Client: The target is the SWIRM domain of Arabidopsis thaliana transcriptional adapter ADA2a: PRIYSGLDTWDVDGLLGADLLSETEKKMCNETRILPVHYLKMLDILTREIKKGQIKKKSDAYSFFKVEPSKVDRVYDMLVHKGIGDST

The starting design is an 89-residue minibinder: PSLKEILKSEALEFVHQIESLAEVMSDDEIRAVARMGARGLSPDDARLVDEVAEEVAKEAGMENKSKRFRRRFLRLARAHIAQFLKKMQ

This is the structural model for those sequences.
Amino acid sequence: PRIYSGLDTWDVDGLLGADLLSETEKKMCNETRILPVHYLKMLDILTREIKKGQIKKKSDAYSFFKVEPSKVDRVYDMLVHKGIGDST
Amino acid sequence: PSLKEILKSEALEFVHQIESLAEVMSDDEIRAVARMGARGLSPDDARLVDEVAEEVAKEAGMENKSKRFRRRFLRLARAHIAQFLKKMQ
Repeated sequence: PRIYSGLDTWDVDGLLGADLLSETEKKMCNETRILPVHYLKMLDILTREIKKGQIKKKSDAYSFFKVEPSKVDRVYDMLVHKGIGDST
Repeated sequence: PSLKEILKSEALEFVHQIESLAEVMSDDEIRAVARMGARGLSPDDARLVDEVAEEVAKEAGMENKSKRFRRRFLRLARAHIAQFLKKMQ
């Protein structure tokens, strides 16, 4: 479904939590349509589960969230960029 | 399409993310988000936001969830719908 207000100009600026994101994180959320609050919570959960050994690779993360794997992939990649988790 | 229909369509696009948040956020986190989402909302806009949130919850099957979970979902939905409305104005 297409967002009416997002005439290909969707952005997260002004949404709850957006002010806590770097420009790179905002760009990713804009491209993938991830709510900033959800992104921040996904980071928290992924970091925790990776440190606990429950997530060892990207596909292990899919069952923790109800969104499509492509969104999970992008958040996982952001974590790897930050130095957490395995790039594969 | 009416403003309500636009808001509902936008909220439904994010419904799975809102549901996920309702599962994992603490009560304190949800309370904070709800408070921030409600800031500066006129009574008319608040009524519209409530209407859209209730319709989204119904379509997402929230009546099949616990009363507590449904309440958490609605708080998060209202907060985000209010922000979507503010961005449109």

Where do they meet?

Consultant: The binder's first helix lies against target Arg33, Leu35, His38 and Lys66, while its fourth reaches the loop bearing target Asp11, Leu15 and Leu16. All structures and outcomes here are computed predictions, with nothing measured in a lab.

Client: Is the Q17I variant likely to gain or lose affinity?

Consultant: Likely to lose a great deal. Binder Gln17, in the first helix, hydrogen bonds to target His38 and the backbone of Arg33 and Leu35. Isoleucine's side chain cannot make these bonds, which may be why the binder settles differently, with Ile17 against target Leu40 and Lys41. The start remains the template, our best design so far.

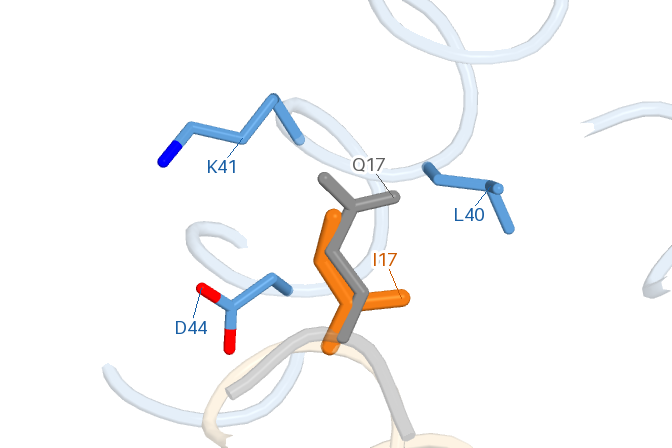
Q17I with the old binder laid onto the new pose, showing the old side chain in gray, the new in orange, and target Leu40, Lys41 and Asp44 in blue. The close-ups each come from a single predicted structure, whose polar contacts are dashed; the text goes by what most predictions agree on, which may be fewer bonds.

Client: Does H16G+Q83H raise, lower or preserve binding?

Consultant: It is predicted to preserve it. Binder His16 only grazes target Lys66 and Val67, so glycine has little contact to lose. In the fourth helix, His83 keeps glutamine's contact with target Leu16 and adds Leu15. Neither substitution is kept.

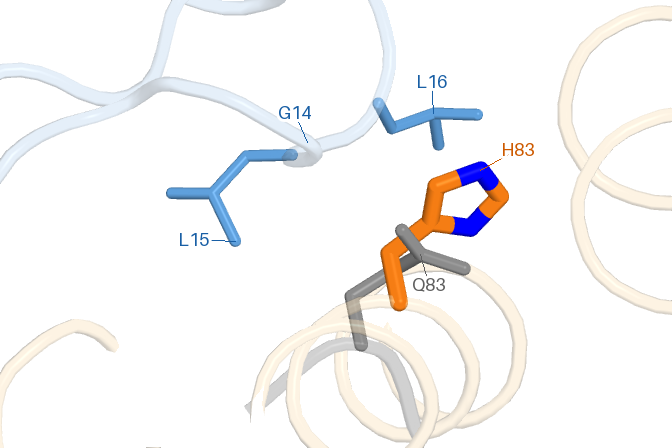
Q83H beside target Gly14, Leu15 and Leu16.

Client: How does E19D compare with the template?

Consultant: Its predicted affinity matches closely. Binder Glu19 just brushes target Lys66, whereas the shorter aspartate forms a salt bridge with it. That brings no net benefit, so the template stands.

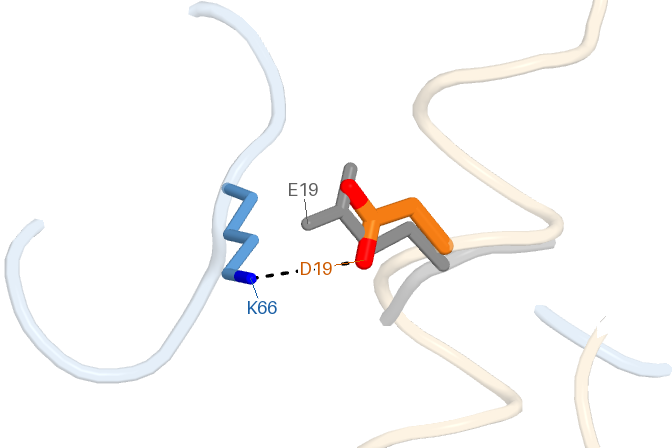
E19D beside target Lys66.

Client: Is Q17Y likely to gain or lose affinity?

Consultant: Likely to lose heavily, and it is dropped. No reliable pose emerges, so the new contacts are unknown. The bulky ring plausibly cannot fit where glutamine reaches the target backbone.

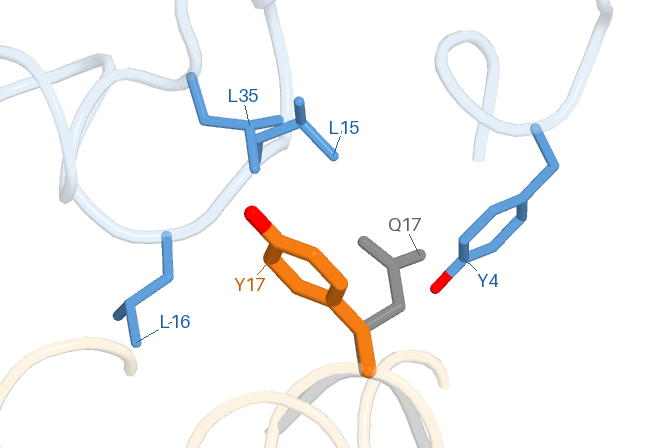
Q17Y with the old binder laid onto the new pose, alongside target Tyr4, Leu15, Leu16 and Leu35.

Client: What does E10L do to binding?

Consultant: Preserves it, by prediction. Binder Glu10, in the first helix, rests against target Ile3, while leucine only skims Trp10. The hydrophobic side chain seems to find little to bury against, and Glu10 stays.

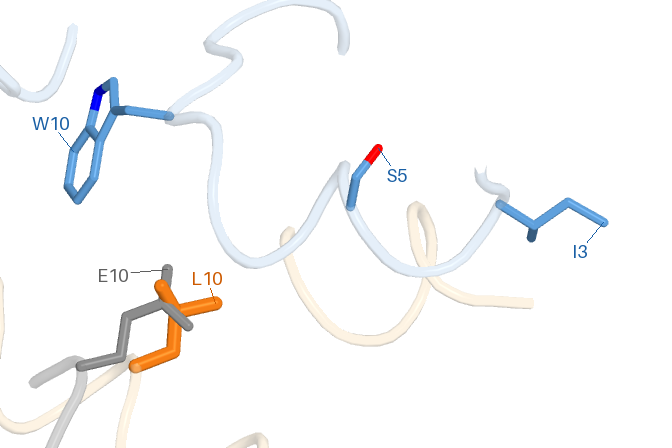
E10L with target Ile3, Ser5 and Trp10.

Client: How does I6Q compare in affinity?

Consultant: It is modelled as about level with the template, which stays. Binder Ile6, early in the first helix, lies against target Tyr4, while glutamine hardly reaches Ile3. That hydrophobic contact appears dispensable.

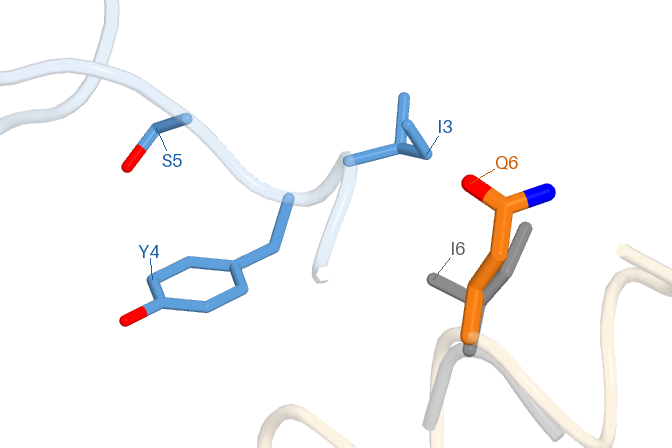
I6Q with target Ile3, Tyr4 and Ser5.

Client: Would S20V+K87R gain or lose affinity?

Consultant: Likely neither. Valine gives up binder Ser20's hydrogen bond to target His38. In the fourth helix, Arg87 keeps lysine's bonds to the backbone of target Asp11 and Asp13, loses the Asp11 salt bridge, and adds contact with Ile3 and Gly14. The effects could be small or could cancel, and neither substitution carries forward.

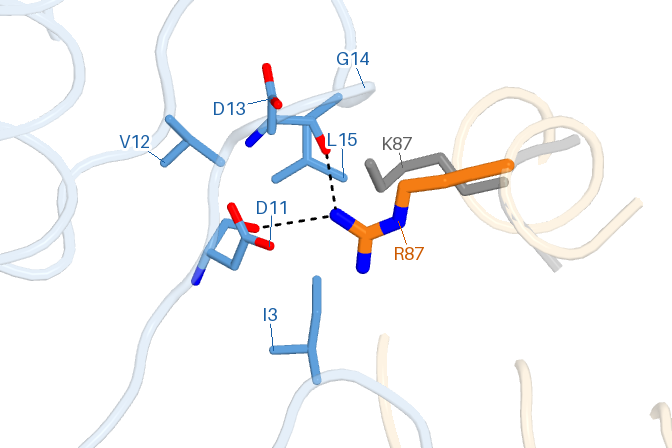
K87R with the old binder laid onto the new pose, near target Ile3, Asp11, Asp13, Gly14 and Leu15.

Client: Does S20D raise, lower or preserve binding?

Consultant: It is predicted to raise it. Binder Asp20 retains serine's hydrogen bond to target His38, adds another to the Lys66 backbone, and nestles against Phe65 and Lys66. The carboxylate probably helps by bridging a target helix and loop that serine is too short to span. This variant becomes the template.

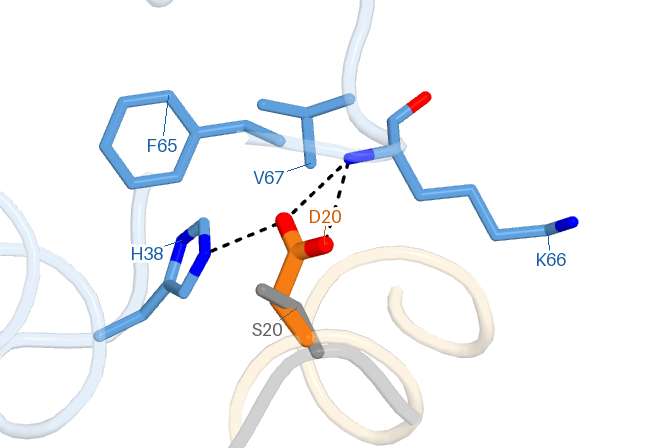
S20D with target His38, Phe65, Lys66 and Val67.

Client: How does S9E compare with that template?

Consultant: It matches closely in predicted affinity. Neither serine nor glutamate at this first-helix position holds a lasting contact with the target, so the added charge seems to lack a partner. Ser9 stays.

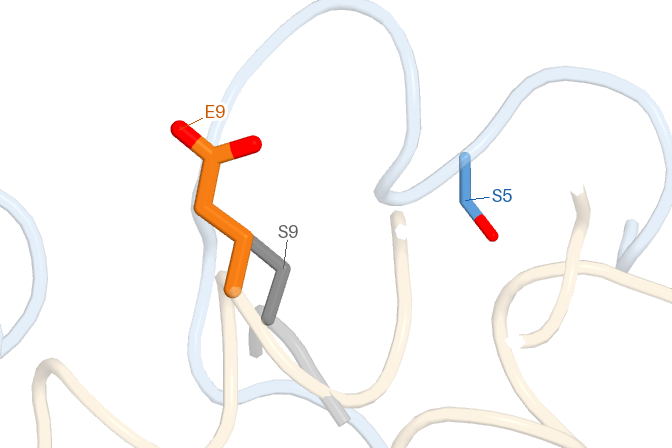
S9E with target Ser5.

Client: Is I6Q+V24S likely to gain or lose affinity?

Consultant: Likely to gain slightly. Binder Gln6 lies against target Tyr4, as isoleucine does. At the far end of that helix, Ser24 keeps valine's contact with target Lys41 but lets go of Ile45. These contacts do not explain the gain. I6Q alone is neutral on the earlier template, but no round isolates V24S. Both join the template.

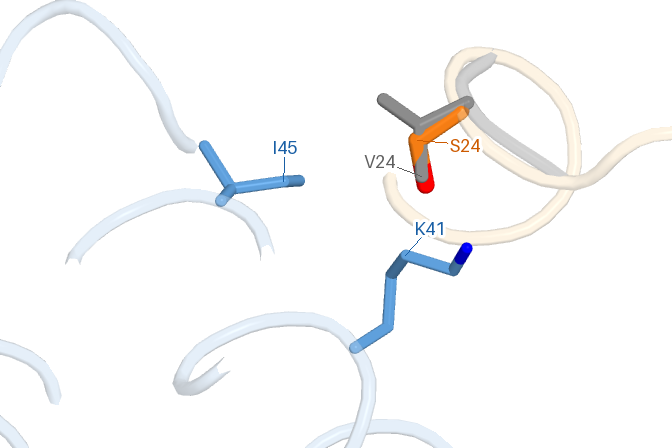
V24S with target Lys41 and Ile45.

Client: What does Q17D do to binding?

Consultant: Lowers it, in the prediction. Binder Asp17 still hydrogen bonds to target His38 and the Leu35 backbone, but loses the Arg33 backbone bond and the contacts with Ile34 and Val67. Aspartate is shorter and lacks glutamine's hydrogen bond donor, which probably leaves the network incomplete. Gln17 stays.

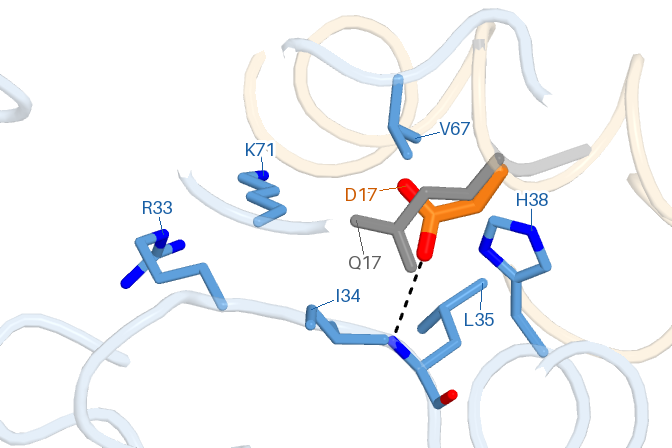
Q17D among target Arg33, Ile34, Leu35, His38 and Val67.

Client: How does V52I+Q83F compare with the template?

Consultant: It falls slightly short in predicted affinity and is set aside. Binder position 52, in the third helix, has no stable target contact either way. Phe83 touches target Leu15 as well as Leu16, so the contacts offer no clear cause, and neither substitution can be blamed alone.

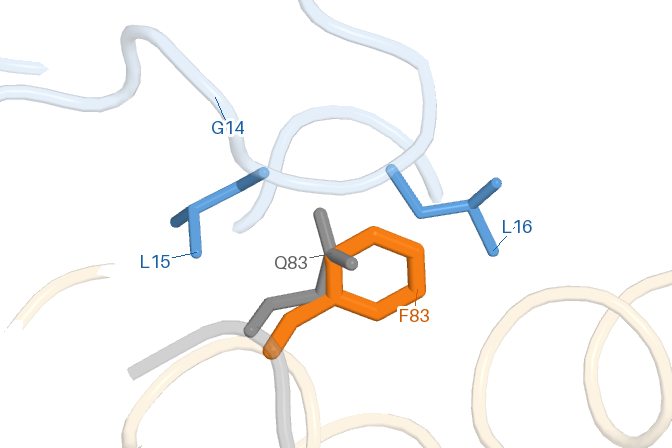
Q83F beside target Gly14, Leu15 and Leu16.

Client: Would H80T gain or lose affinity?

Consultant: It likely gains a little. In the binder's fourth helix, both histidine and threonine sit against target Leu35. The smaller side chain may fit that hydrophobic surface more comfortably, though the contacts do not settle it. Thr80 enters the template.

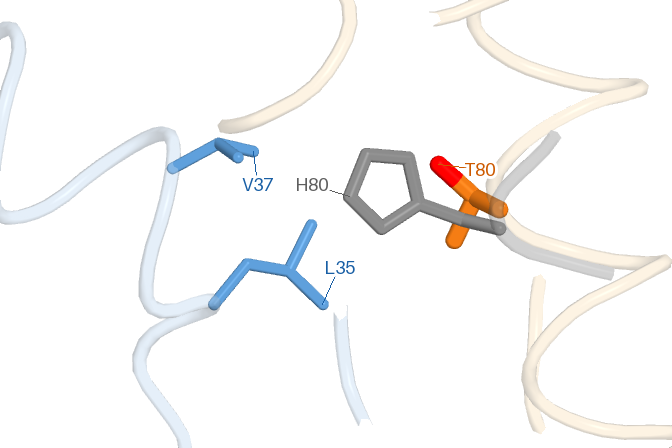
H80T with target Leu35 and Val37.

Client: Does Q17D+E19Q raise, lower or preserve binding?

Consultant: It is expected to lower it. Binder Asp17 keeps the bond to target His38 and gains a salt bridge with Lys71, but loses the backbone bonds to Arg33 and Leu35. Gln19 leans on target Lys66 just as glutamate does. Given the round with Q17D alone, aspartate is the likelier cause. The template is unchanged.

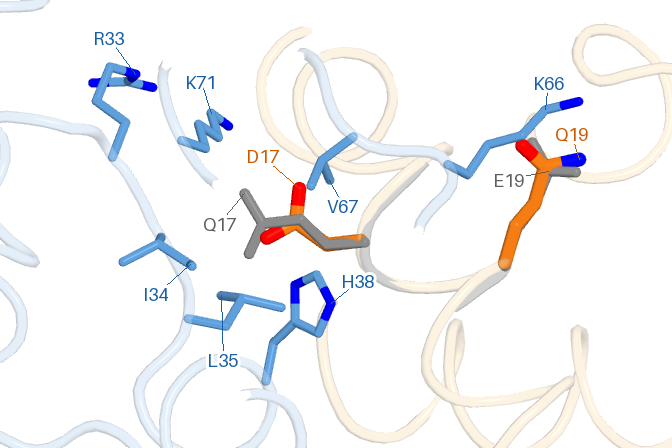
Q17D+E19Q with target Arg33, Leu35, His38, Lys66 and Lys71.

Client: How does E10L compare on the present template?

Consultant: Its predicted affinity is about the same. Here binder Glu10 hydrogen bonds to target Tyr4 and forms a salt bridge with Arg33, while leucine merely grazes Ser5, Gly6 and Arg33. Those polar links seem to contribute little, perhaps because water competes for them. The substitution is not adopted.

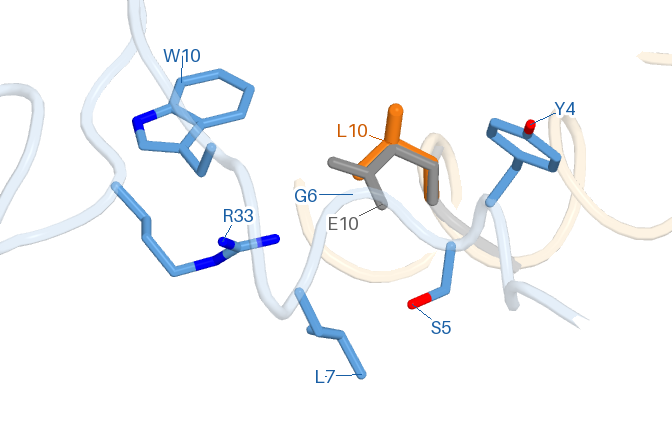
E10L with target Tyr4, Ser5, Gly6 and Arg33.

Client: Is Q6F+F14Y likely to gain or lose affinity?

Consultant: Likely to lose it, so neither is kept. Binder Phe6 rests on target Tyr4, which glutamine now scarcely reaches. Binder Phe14, midway along the first helix, contacts target Trp10, Arg33 and Leu35, whereas tyrosine hydrogen bonds to Arg33 and loses Trp10. Binder Phe84 also loses that tryptophan, and binder Glu13 its salt bridge with target Arg33. The hydroxyl may disturb a hydrophobic cluster, but this round does not separate the substitutions.

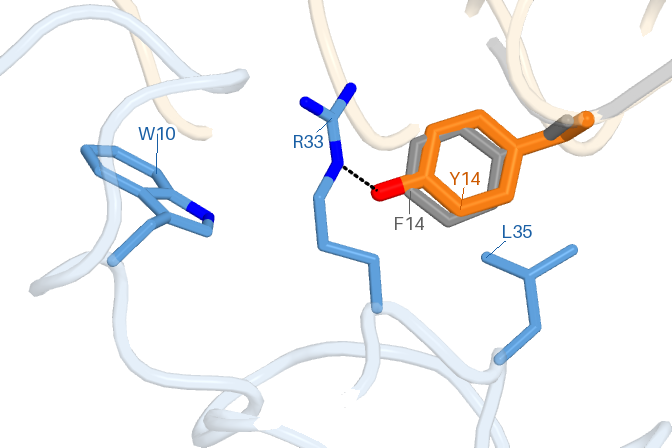
F14Y with target Trp10, Arg33 and Leu35.

Client: Which design ranks best overall?

Consultant: The one carrying I6Q+S20D+V24S+H80T, predicted to bind far better than the start: PSLKEQLKSEALEFVHQIEDLAESMSDDEIRAVARMGARGLSPDDARLVDEVAEEVAKEAGMENKSKRFRRRFLRLARATIAQFLKKMQ

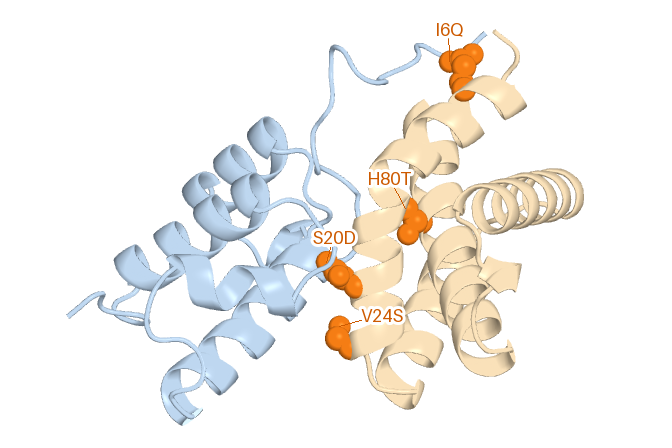
The final complex, with the target pale blue, the binder pale orange and the side chains of I6Q+S20D+V24S+H80T as orange spheres.

Client: What does this target want from a binder?

Consultant: The predictions favor precise polar contacts from the first helix: glutamine at 17, bonding to target His38 and the Arg33 and Leu35 backbone, and aspartate at 20, linking target His38 to the Lys66 backbone. They mildly favor threonine at 80, and Gln6 together with Ser24.

Around these, the confidently modelled interface places binder Phe14 and Phe84 against target Trp10 and Leu35, and binder Leu21 against target Val37, His38 and Lys41. Binder Glu29 and Lys87 pair with target Lys41 and Asp11, respectively. No round tests these supporting residues singly.

Binder positions 9, 10 and 19 tolerate the single substitutions tried. The predictions argue most strongly against replacing Gln17 with a hydrophobic or bulky residue, and plainly against a shorter acidic one. They also disfavor Q6F+F14Y and, slightly, V52I+Q83F.